# Mutating a minibinder against a Spirosoma response regulator receiver protein

The target was a response regulator receiver protein from Spirosoma, or possibly one domain of it.

Target sequence: MSQDQQKNWMMVVEDQVDAWLLLKGALRRTLPHVLTVDASNGPTALSYLHGCLVERRPLPRMILMDLYMPALEDGLKLLHTLKEPASAYSHLPVVVMSSSTDPRDRQHVTQRGSSYLTKPLSYSDWDSFMASIDRHWNESLTIPPV

Starting binder sequence: SKTYEIEKSLVEVALELFESLERRSNSSSSSSSSSSSSSSGSIADEFDADDIARFAEDIIKKLKANNGKGEVEFSPPFVQFLKEFKKSQ

Here is the predicted structure of the unmutated complex.
């Protein structure tokens, strides 16, 4: 009975507002008890995470991030910063999502130890996409918070 | 042909969606002070005024980015959503 404070939250990094609105709706339907905080770019996401450290607020249990924000270089920079061994965030599960069809994009992400999800291209793909996010979320809860 | 009409109307459908969200936001006030409320499944229930404002700003930004010369680029999942929204109208 120690869940007086919500400590389990997800950060979502998505630079396109329309994509975020759809994802927010889907997250509320699939994961209705999970608090989400969005950031529209890598620098904003990092600033928020830094604020958590300074103010001793919980870090997110996982980060769901787009790869192109707006360019591949922006997403890879964020991923690299999060996953640096000396980073305070290196233990956080990161799930990268993208509409890209380039297999090298998946390779870049998985080489950094992060999971890669293809964003849904049709209505029927949403169920499997959200099931993958739900699985990653539940897996993140098995990792002790720092 | 049908494909040309669909492409030209995506901005119009997005504007209709925005207007629908704005109407529901303006009229969707708590009818009681209690926390319990009847769920409607309406998309407007998932968004607050800040979300609606961000959506409107995004549409305007996209229209300005090409000086009105190109089609507005929505994300592929959103294009699919707009097509389904239009069919439900």
């Amino acid at each position: 009975m120690s869940q007086d404070q919500q400590k389990n939250w997800m950060m979502v990094v998505e630079d396109q507002v329309d994509a975020w609105l759809l994802l927010k709706g889907a997250l509320r339907r699939t994961l209705p008890h999970v608090l989400t905080v969005d950031a529209s770019n890598g620098p904003t996401a990092l600033s928020y995470l830094h604020g958590c450290l300074v103010e001793r607020r919980p870090l997110p249990r996982m980060i769901l991030m787009d790869l192109y924000m707006p360019a591949l270089e922006d997403g890879l920079k964020l991923l690299h910063t999060l996953k640096e061994p000396a980073s305070a965030y290196s233990h956080l599960p990161v799930v990268v999502m993208s509409s890209s069809t380039d297999p090298r994009d998946r390779q870049h992400v998985t080489q950094r130890g992060s999971s890669y999800l293809t964003k849904p291209l049709s209505y029927s793909d949403w169920d499997s996409f959200m099931a993958s996010i739900d699985r990653h979320w539940n897996e993140s809860l098995t990792i002790p918070p720092v | 042909s049908k494909t040309y009409e669909i492409e030209k109307s995506l901005v119009e459908v997005a504007l209709e969606l925005f207007e629908s969200l704005e109407r529901r936001s303006n009229s969707s006030s708590s009818s009681s002070s209690s926390s319990s409320s009847s769920s409607s499944g309406s998309i407007a229930d998932e968004f607050d005024a800040d979300d609606i404002a961000r959506f409107a700003e995004d549409i305007i930004k996209k229209l300005k980015a090409n000086n009105g010369k190109g089609e507005v680029e929505f994300s592929p999942p959103f294009v699919q959503f707009l097509k389904e929204f239009k069919k439900s109208q």

All structures and binding outcomes here were computed predictions, and none was measured at the bench.

## 1. Phe78Tyr

Phe78Tyr, which added a hydroxyl to an aromatic ring in the binder's third helix, decreased predicted affinity. Neither the starting design nor the mutant could be placed reliably on the target, so contacts offered no explanation. The starting design remained the parent.

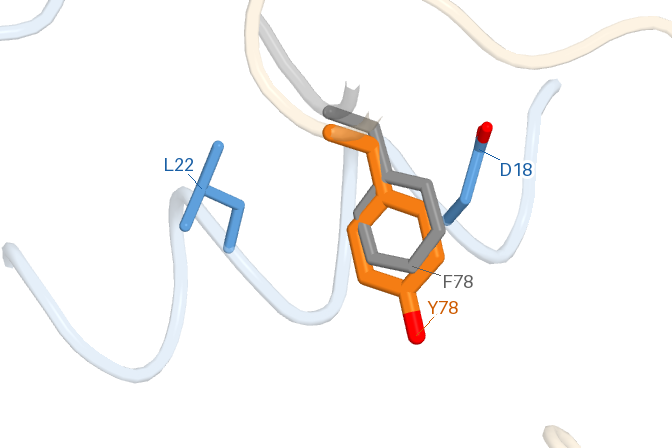
Phe78Tyr, with the old side chain in gray, the new one in orange, and target residues Asp18 and Leu22 in blue. Each close-up shows one of several predicted models, with close polar atoms joined by dashes; the text counts only contacts that most of the models share.

## 2. Phe78Tyr/Phe81Gln

Phe78Tyr/Phe81Gln gave a predicted loss. Both mutations made helix 3 more polar, and the second removed a ring. Losing hydrophobic surface may have mattered, but there was no dependable complex to check that against.

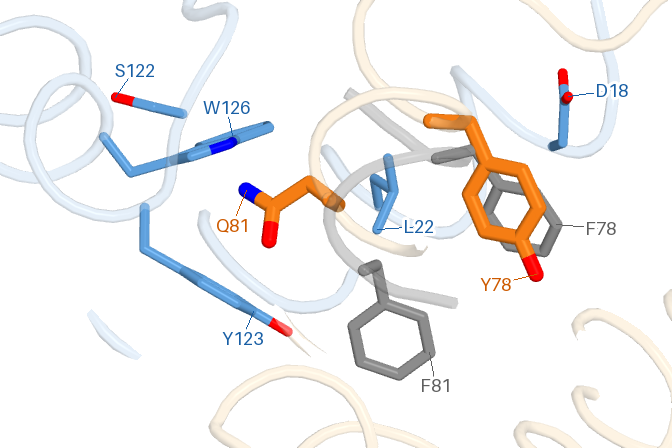
Phe78Tyr/Phe81Gln with target residues Asp18, Leu22, Ser122, Tyr123 and Trp126.

## 3. Asp51His

Asp51His, in helix 2, was predicted to weaken binding. It exchanged a small acid for a larger, mostly neutral ring. The binder's placement stayed uncertain, leaving the cause open.

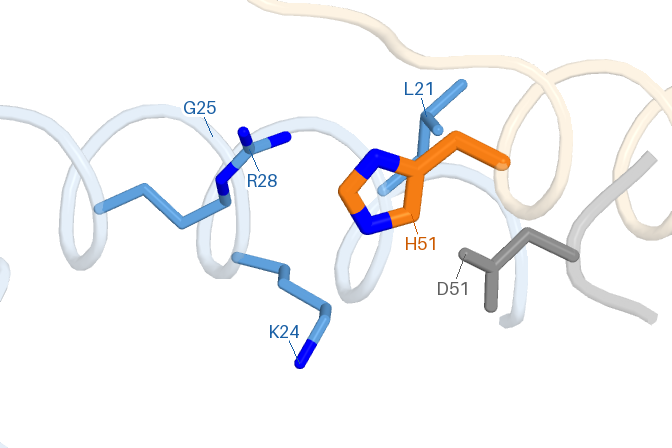
Asp51His with the target's Leu21, Lys24, Gly25 and Arg28.

## 4. Glu46Lys

Glu46Lys left predicted affinity essentially unchanged. Reversing this charge in the loop before helix 2 did not settle the binder onto the target, and the mutation was not kept.

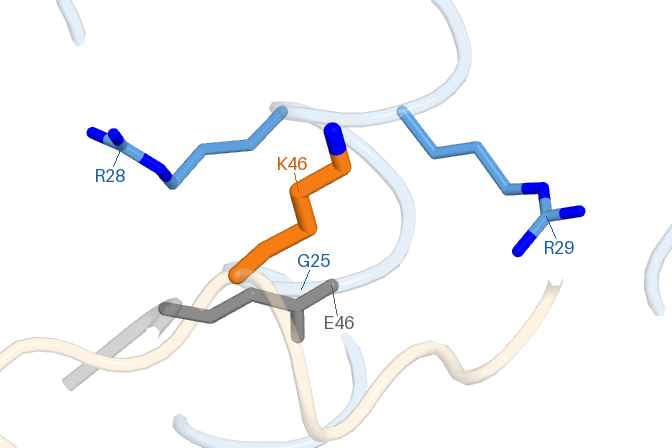
Glu46Lys with target residues Gly25, Arg28 and Arg29.

## 5. Pro77Lys

Predicted affinity decreased with Pro77Lys. A compact, rigid residue early in helix 3 became long, flexible and positively charged, but no trustworthy contacts showed which property mattered.

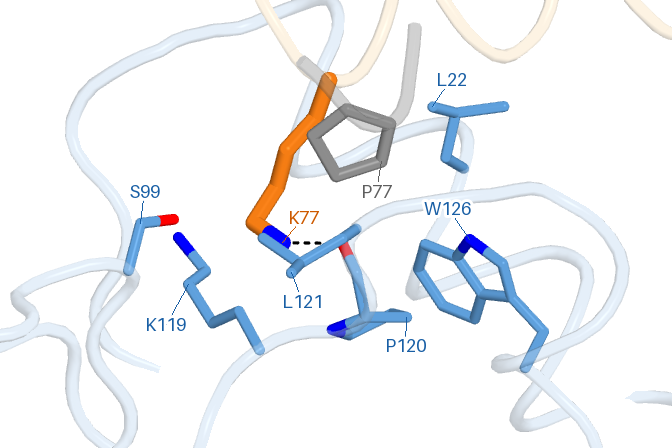
Pro77Lys with target residues including Leu22, Lys119, Pro120 and Trp126.

## 6. Phe55His/Asp58Glu

The helix 2 mutant Phe55His/Asp58Glu produced a predicted loss. It made one ring more polar and lengthened an acid while keeping its charge. With the binding mode unresolved, neither change could be singled out.

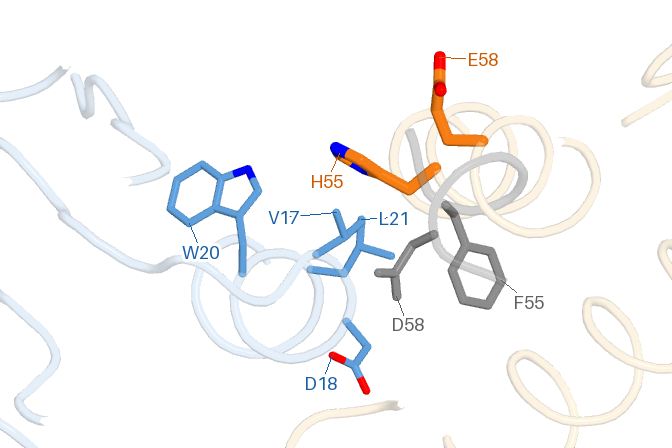
Phe55His/Asp58Glu with the target's Val17, Asp18, Trp20 and Leu21.

## 7. Phe47Leu/Phe78Tyr

Phe47Leu/Phe78Tyr was predicted to weaken binding, and the complex remained ill defined. Phe78Tyr had already been unfavorable alone, so this showed only that a smaller, aliphatic side chain at loop position 47 did not rescue it.

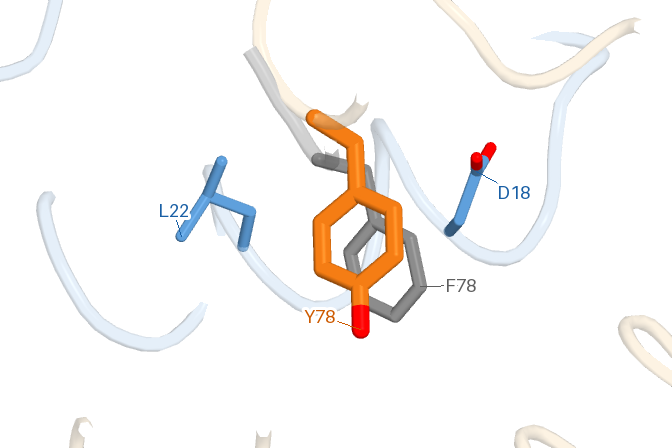
The Phe78Tyr mutation with target residues Asp18 and Leu22.

## 8. Arg54Asp

Arg54Asp, in helix 2, increased predicted affinity, and the mutant became the parent. The binder now took up a defined position, although Asp54 itself only grazed the target's Val17 and Leu21. Such light contact hardly accounted for the gain. The target helix there carried Lys24, Arg28 and Arg29, so a short acid plausibly suited the neighborhood better than a long, positive arginine.

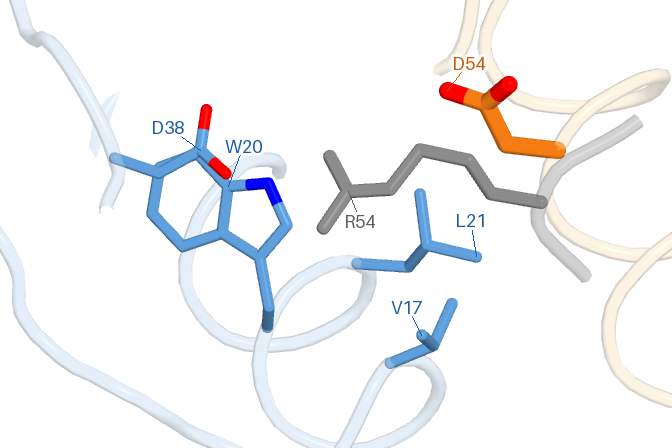
Arg54Asp with target residues Val17, Trp20, Leu21 and Asp38.

## 9. Leu10Ser/Pro77Asp

Leu10Ser/Pro77Asp caused a large predicted loss against the new parent, and the defined binding mode disappeared. The binder's Leu10, in helix 1, had made no lasting contact with the target, while its Pro77 had brushed target residues Leu22, Ser99, Lys119, Pro120 and Trp126. Serine might have loosened the binder's fold, or aspartate might have disturbed the interface. This mutant alone could not separate the two.

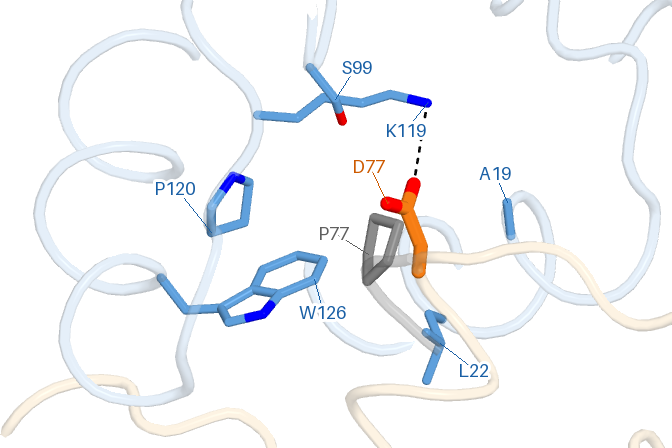
The Pro77Asp mutation with target residues including Ala19, Leu22, Pro120 and Trp126.

## 10. Gln80Asp/Phe81Val

Gln80Asp/Phe81Val, both in helix 3, made no appreciable difference to predicted affinity. Gln80 had rested against the target's Ser122, whereas Asp80 hydrogen-bonded to that serine and to the backbone of target Tyr123, against which it also lay. Phe81 had touched the target's Leu22, and the smaller valine met Tyr123 instead.

Elsewhere, binder Pro77 settled against target Leu22 and Trp126, but binder Ile43 left target Gly25 and Ala26, and binder Glu46 lost its packing against target Arg28. Gains along helix 3 seemed to be offset in the loop, and the parent was retained.

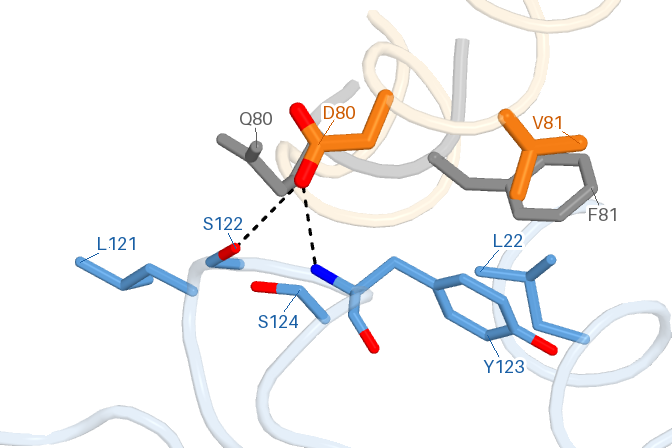
Gln80Asp/Phe81Val with the target's Leu22, Leu121, Ser122, Tyr123 and Ser124.

## 11. Pro77Asp

Pro77Asp on its own sharply decreased predicted affinity, and the binder again had no reliable placement. Leu10Ser was therefore not needed for the earlier collapse. Light as the proline's contacts were, they included the target's nonpolar Leu22, Pro120 and Trp126, where a carboxylate would probably shed water with little compensation, despite nearby Lys119. Proline's rigidity may also have helped shape the start of helix 3.

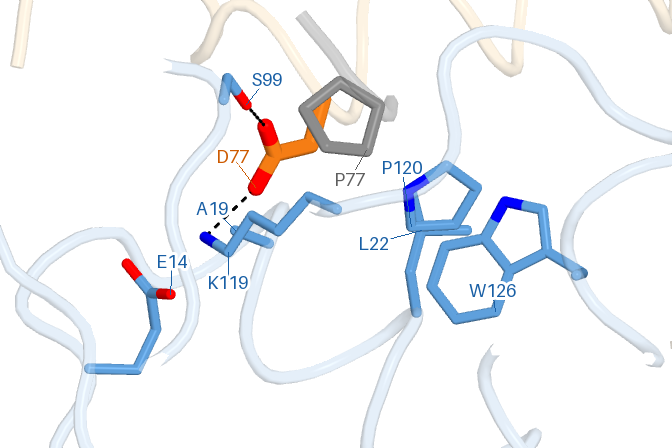
Pro77Asp with target residues including Glu14, Leu22, Lys119, Pro120 and Trp126.

## 12. Phe78Ser/Phe81Met

Phe78Ser/Phe81Met was predicted to weaken binding greatly. In the parent, both helix 3 rings lay against the target's Leu22, and Phe78 also reached target Asp18. The mutant could no longer be positioned with confidence, probably because it had lost hydrophobic cover over that leucine. Serine was the more drastic substitution, and valine at 81 had been tolerated alongside Gln80Asp, which cast suspicion on position 78 without isolating it.

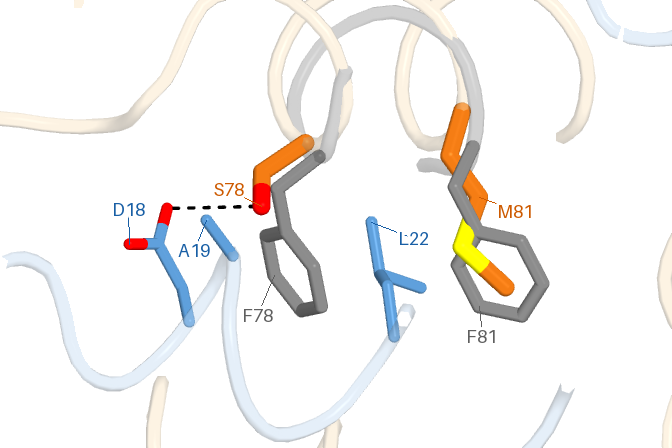
Phe78Ser/Phe81Met with target residues Asp18, Ala19 and Leu22.

## 13. Asn66Ala

Asn66Ala, in helix 2, gave a predicted gain and joined Arg54Asp in the parent. Neither side chain consistently touched the target, and the binder's Phe47 actually lost its contact with target Gly25, so the interface did not explain the result. Alanine favors helices more than asparagine does, and it may have steadied the binder itself.

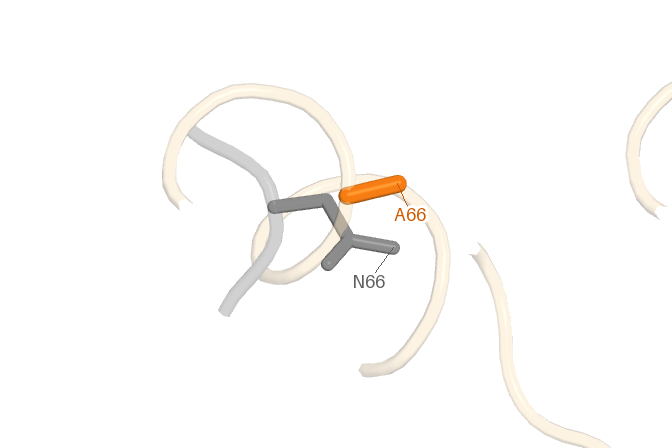
Asn66Ala, with no target residue near enough to be drawn.

## 14. Asp58Tyr/Pro77Thr

With Asp58Tyr/Pro77Thr, predicted affinity stayed about level, and the parent was kept. Asp58, in helix 2, had touched the target's Val17 while sitting close to the like charge of target Asp18. Tyrosine removed that pairing and spread across Val17, Asp18 and Leu21. Threonine at 77 leaned on the target's Lys119, as proline had in this parent.

The binder's loop also rearranged. Ile43 left target Leu22 and Gly25 and, together with binder Glu46, met target Tyr123. Binder Phe47 reached target Leu22, while binder Ser42 lost a backbone hydrogen bond to target Arg29. A benefit at 58 may have been cancelled by a cost at 77, but neither mutation was tried alone.

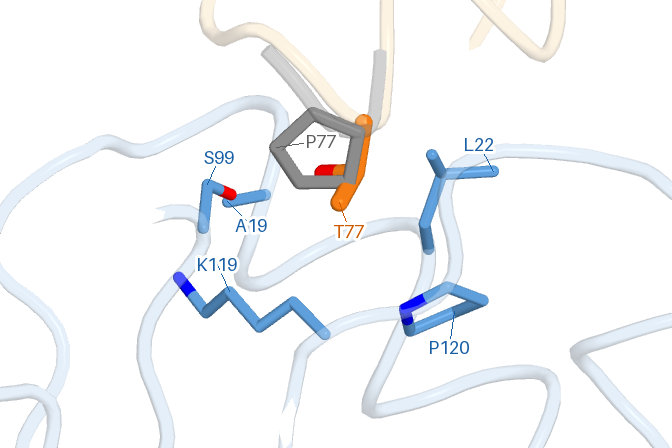
The Pro77Thr mutation with the target's Ala19, Leu22, Ser99, Lys119 and Pro120.

## 15. Glu46Gln

Glu46Gln decreased predicted affinity. Glutamine preserved this loop position's backbone hydrogen bond to target Arg28 but gave up the glutamate's contacts with target Gly25 and Arg29. Binder Ser42 also lost its hydrogen bond to Arg29, and binder Ile43 came away from target Gly25 and Trp126. The negative charge may have held the loop near the arginines in this particular pose. That would fit the indifference to Glu46Lys earlier, when there was no settled pose to disturb.

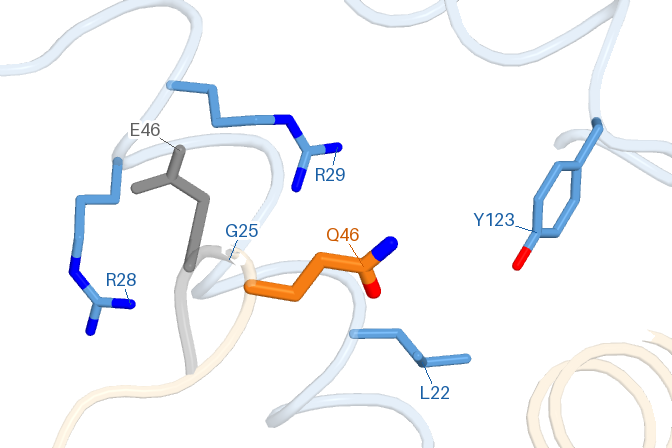
Glu46Gln with target residues Leu22, Gly25, Arg28, Arg29 and Tyr123.

## 16. Asp58Phe/Glu84Ala

Asp58Phe/Glu84Ala brought a large predicted gain, and both mutations were carried forward. Where aspartate had touched target Val17 and faced the charge of target Asp18, phenylalanine covered both and extended to Leu21. In helix 3, alanine at 84 kept the contact that glutamate had made with target Tyr123.

The binder also shifted on the target. Its Ile43 moved from target Leu22 and Gly25 to Tyr123, its Glu46 gained a hydrogen bond to that tyrosine, and its Phe47 came onto Leu22. The bond between binder Ser42 and target Arg29 was lost.

Replacing charge repulsion with nonpolar contact was an attractive explanation, but tyrosine at 58 had reached the same residues without a net gain. The difference could have come from the absent hydroxyl, the retained Pro77, or the small, helix-favoring alanine at 84, so the credit belonged to the pair.

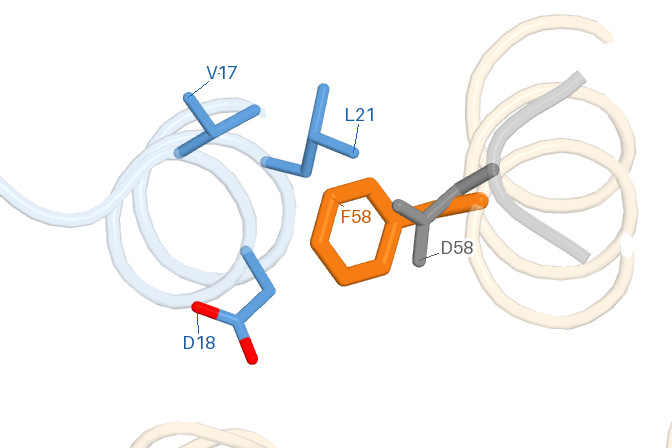
The Asp58Phe mutation with target residues Val17, Asp18 and Leu21, the old binder superimposed on the new pose.

## 17. Glu46Gln/Ile60Arg

Glu46Gln/Ile60Arg had little effect on predicted affinity and was not adopted. The binder's Glu46 had formed a salt bridge with target Arg29. Glutamine stayed against that arginine, made a backbone hydrogen bond to it instead, and kept the bond to target Tyr123. Position 60, in helix 2, had no persistent target contact with either side chain.

Binder Ser1 gained contacts with target Asp15, Gln16 and Pro70, while binder Phe47, Asp51 and Ser75 lost interactions with target Tyr123, Gly25 and Ala19, respectively. The charge at 46 may have mattered less in the shifted pose, although compensation by Ile60Arg could not be excluded.

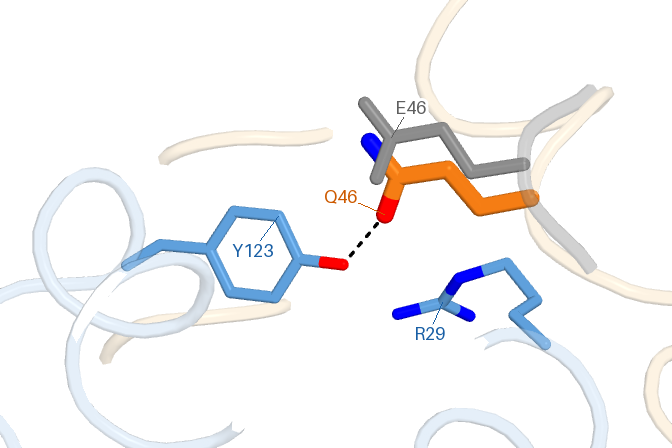
The Glu46Gln mutation with target residues Arg29 and Tyr123.

## The final design and what the predictions favored

The best design was mutant 16, which carried Arg54Asp/Asp58Phe/Asn66Ala/Glu84Ala. It showed a large predicted gain over the start and a confidently modelled interface.

Final binder sequence: SKTYEIEKSLVEVALELFESLERRSNSSSSSSSSSSSSSSGSIADEFDADDIADFAEFIIKKLKAANGKGEVEFSPPFVQFLKAFKKSQ

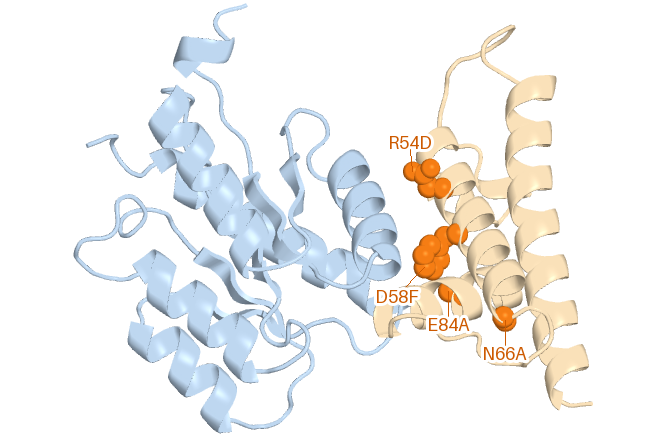
The whole final complex, with the target in pale blue, the binder in pale orange, and side chains that differ from the start as orange spheres.

The predictions favored hydrophobic cover over the target helix from Val17 to Gly25. The binder's Phe47, Phe55 and Phe81 gathered around target Leu22, its Phe55 and Phe58 covered target Leu21, and its Phe58 and Phe78 lay against target Asp18. Every mutant that made position 55 or 78 more polar lost predicted affinity, though most carried a second change. At 58, phenylalanine was preferred to an acid, at least when paired with alanine at 84.

Beside that patch, the predictions favored acids facing the target's basic residues. Binder Asp54 formed a salt bridge with target Lys24, binder Asp48 and Asp51 with target Arg28, and binder Glu46 with target Arg29. Aspartate in place of arginine at 54 had direct support, whereas the need for a charge at 46 appeared to depend on context.

Around the target's Tyr123 and Trp126, the favored side chains were mostly uncharged. Binder Ile43, Phe47, Gln80, Phe81 and Ala84 surrounded the tyrosine. Gln80 also hydrogen-bonded to Trp126 and the backbone of target Pro120 and Leu121, while binder Ser75 bonded to target Asp18 and the Ala19 backbone. Away from the interface, alanine was preferred to asparagine at 66.

The clearest things to avoid, by these predictions, were a charge in place of binder Pro77, which sat against target Ala19 and Trp126, and the loss of the rings at 78 and 81 together.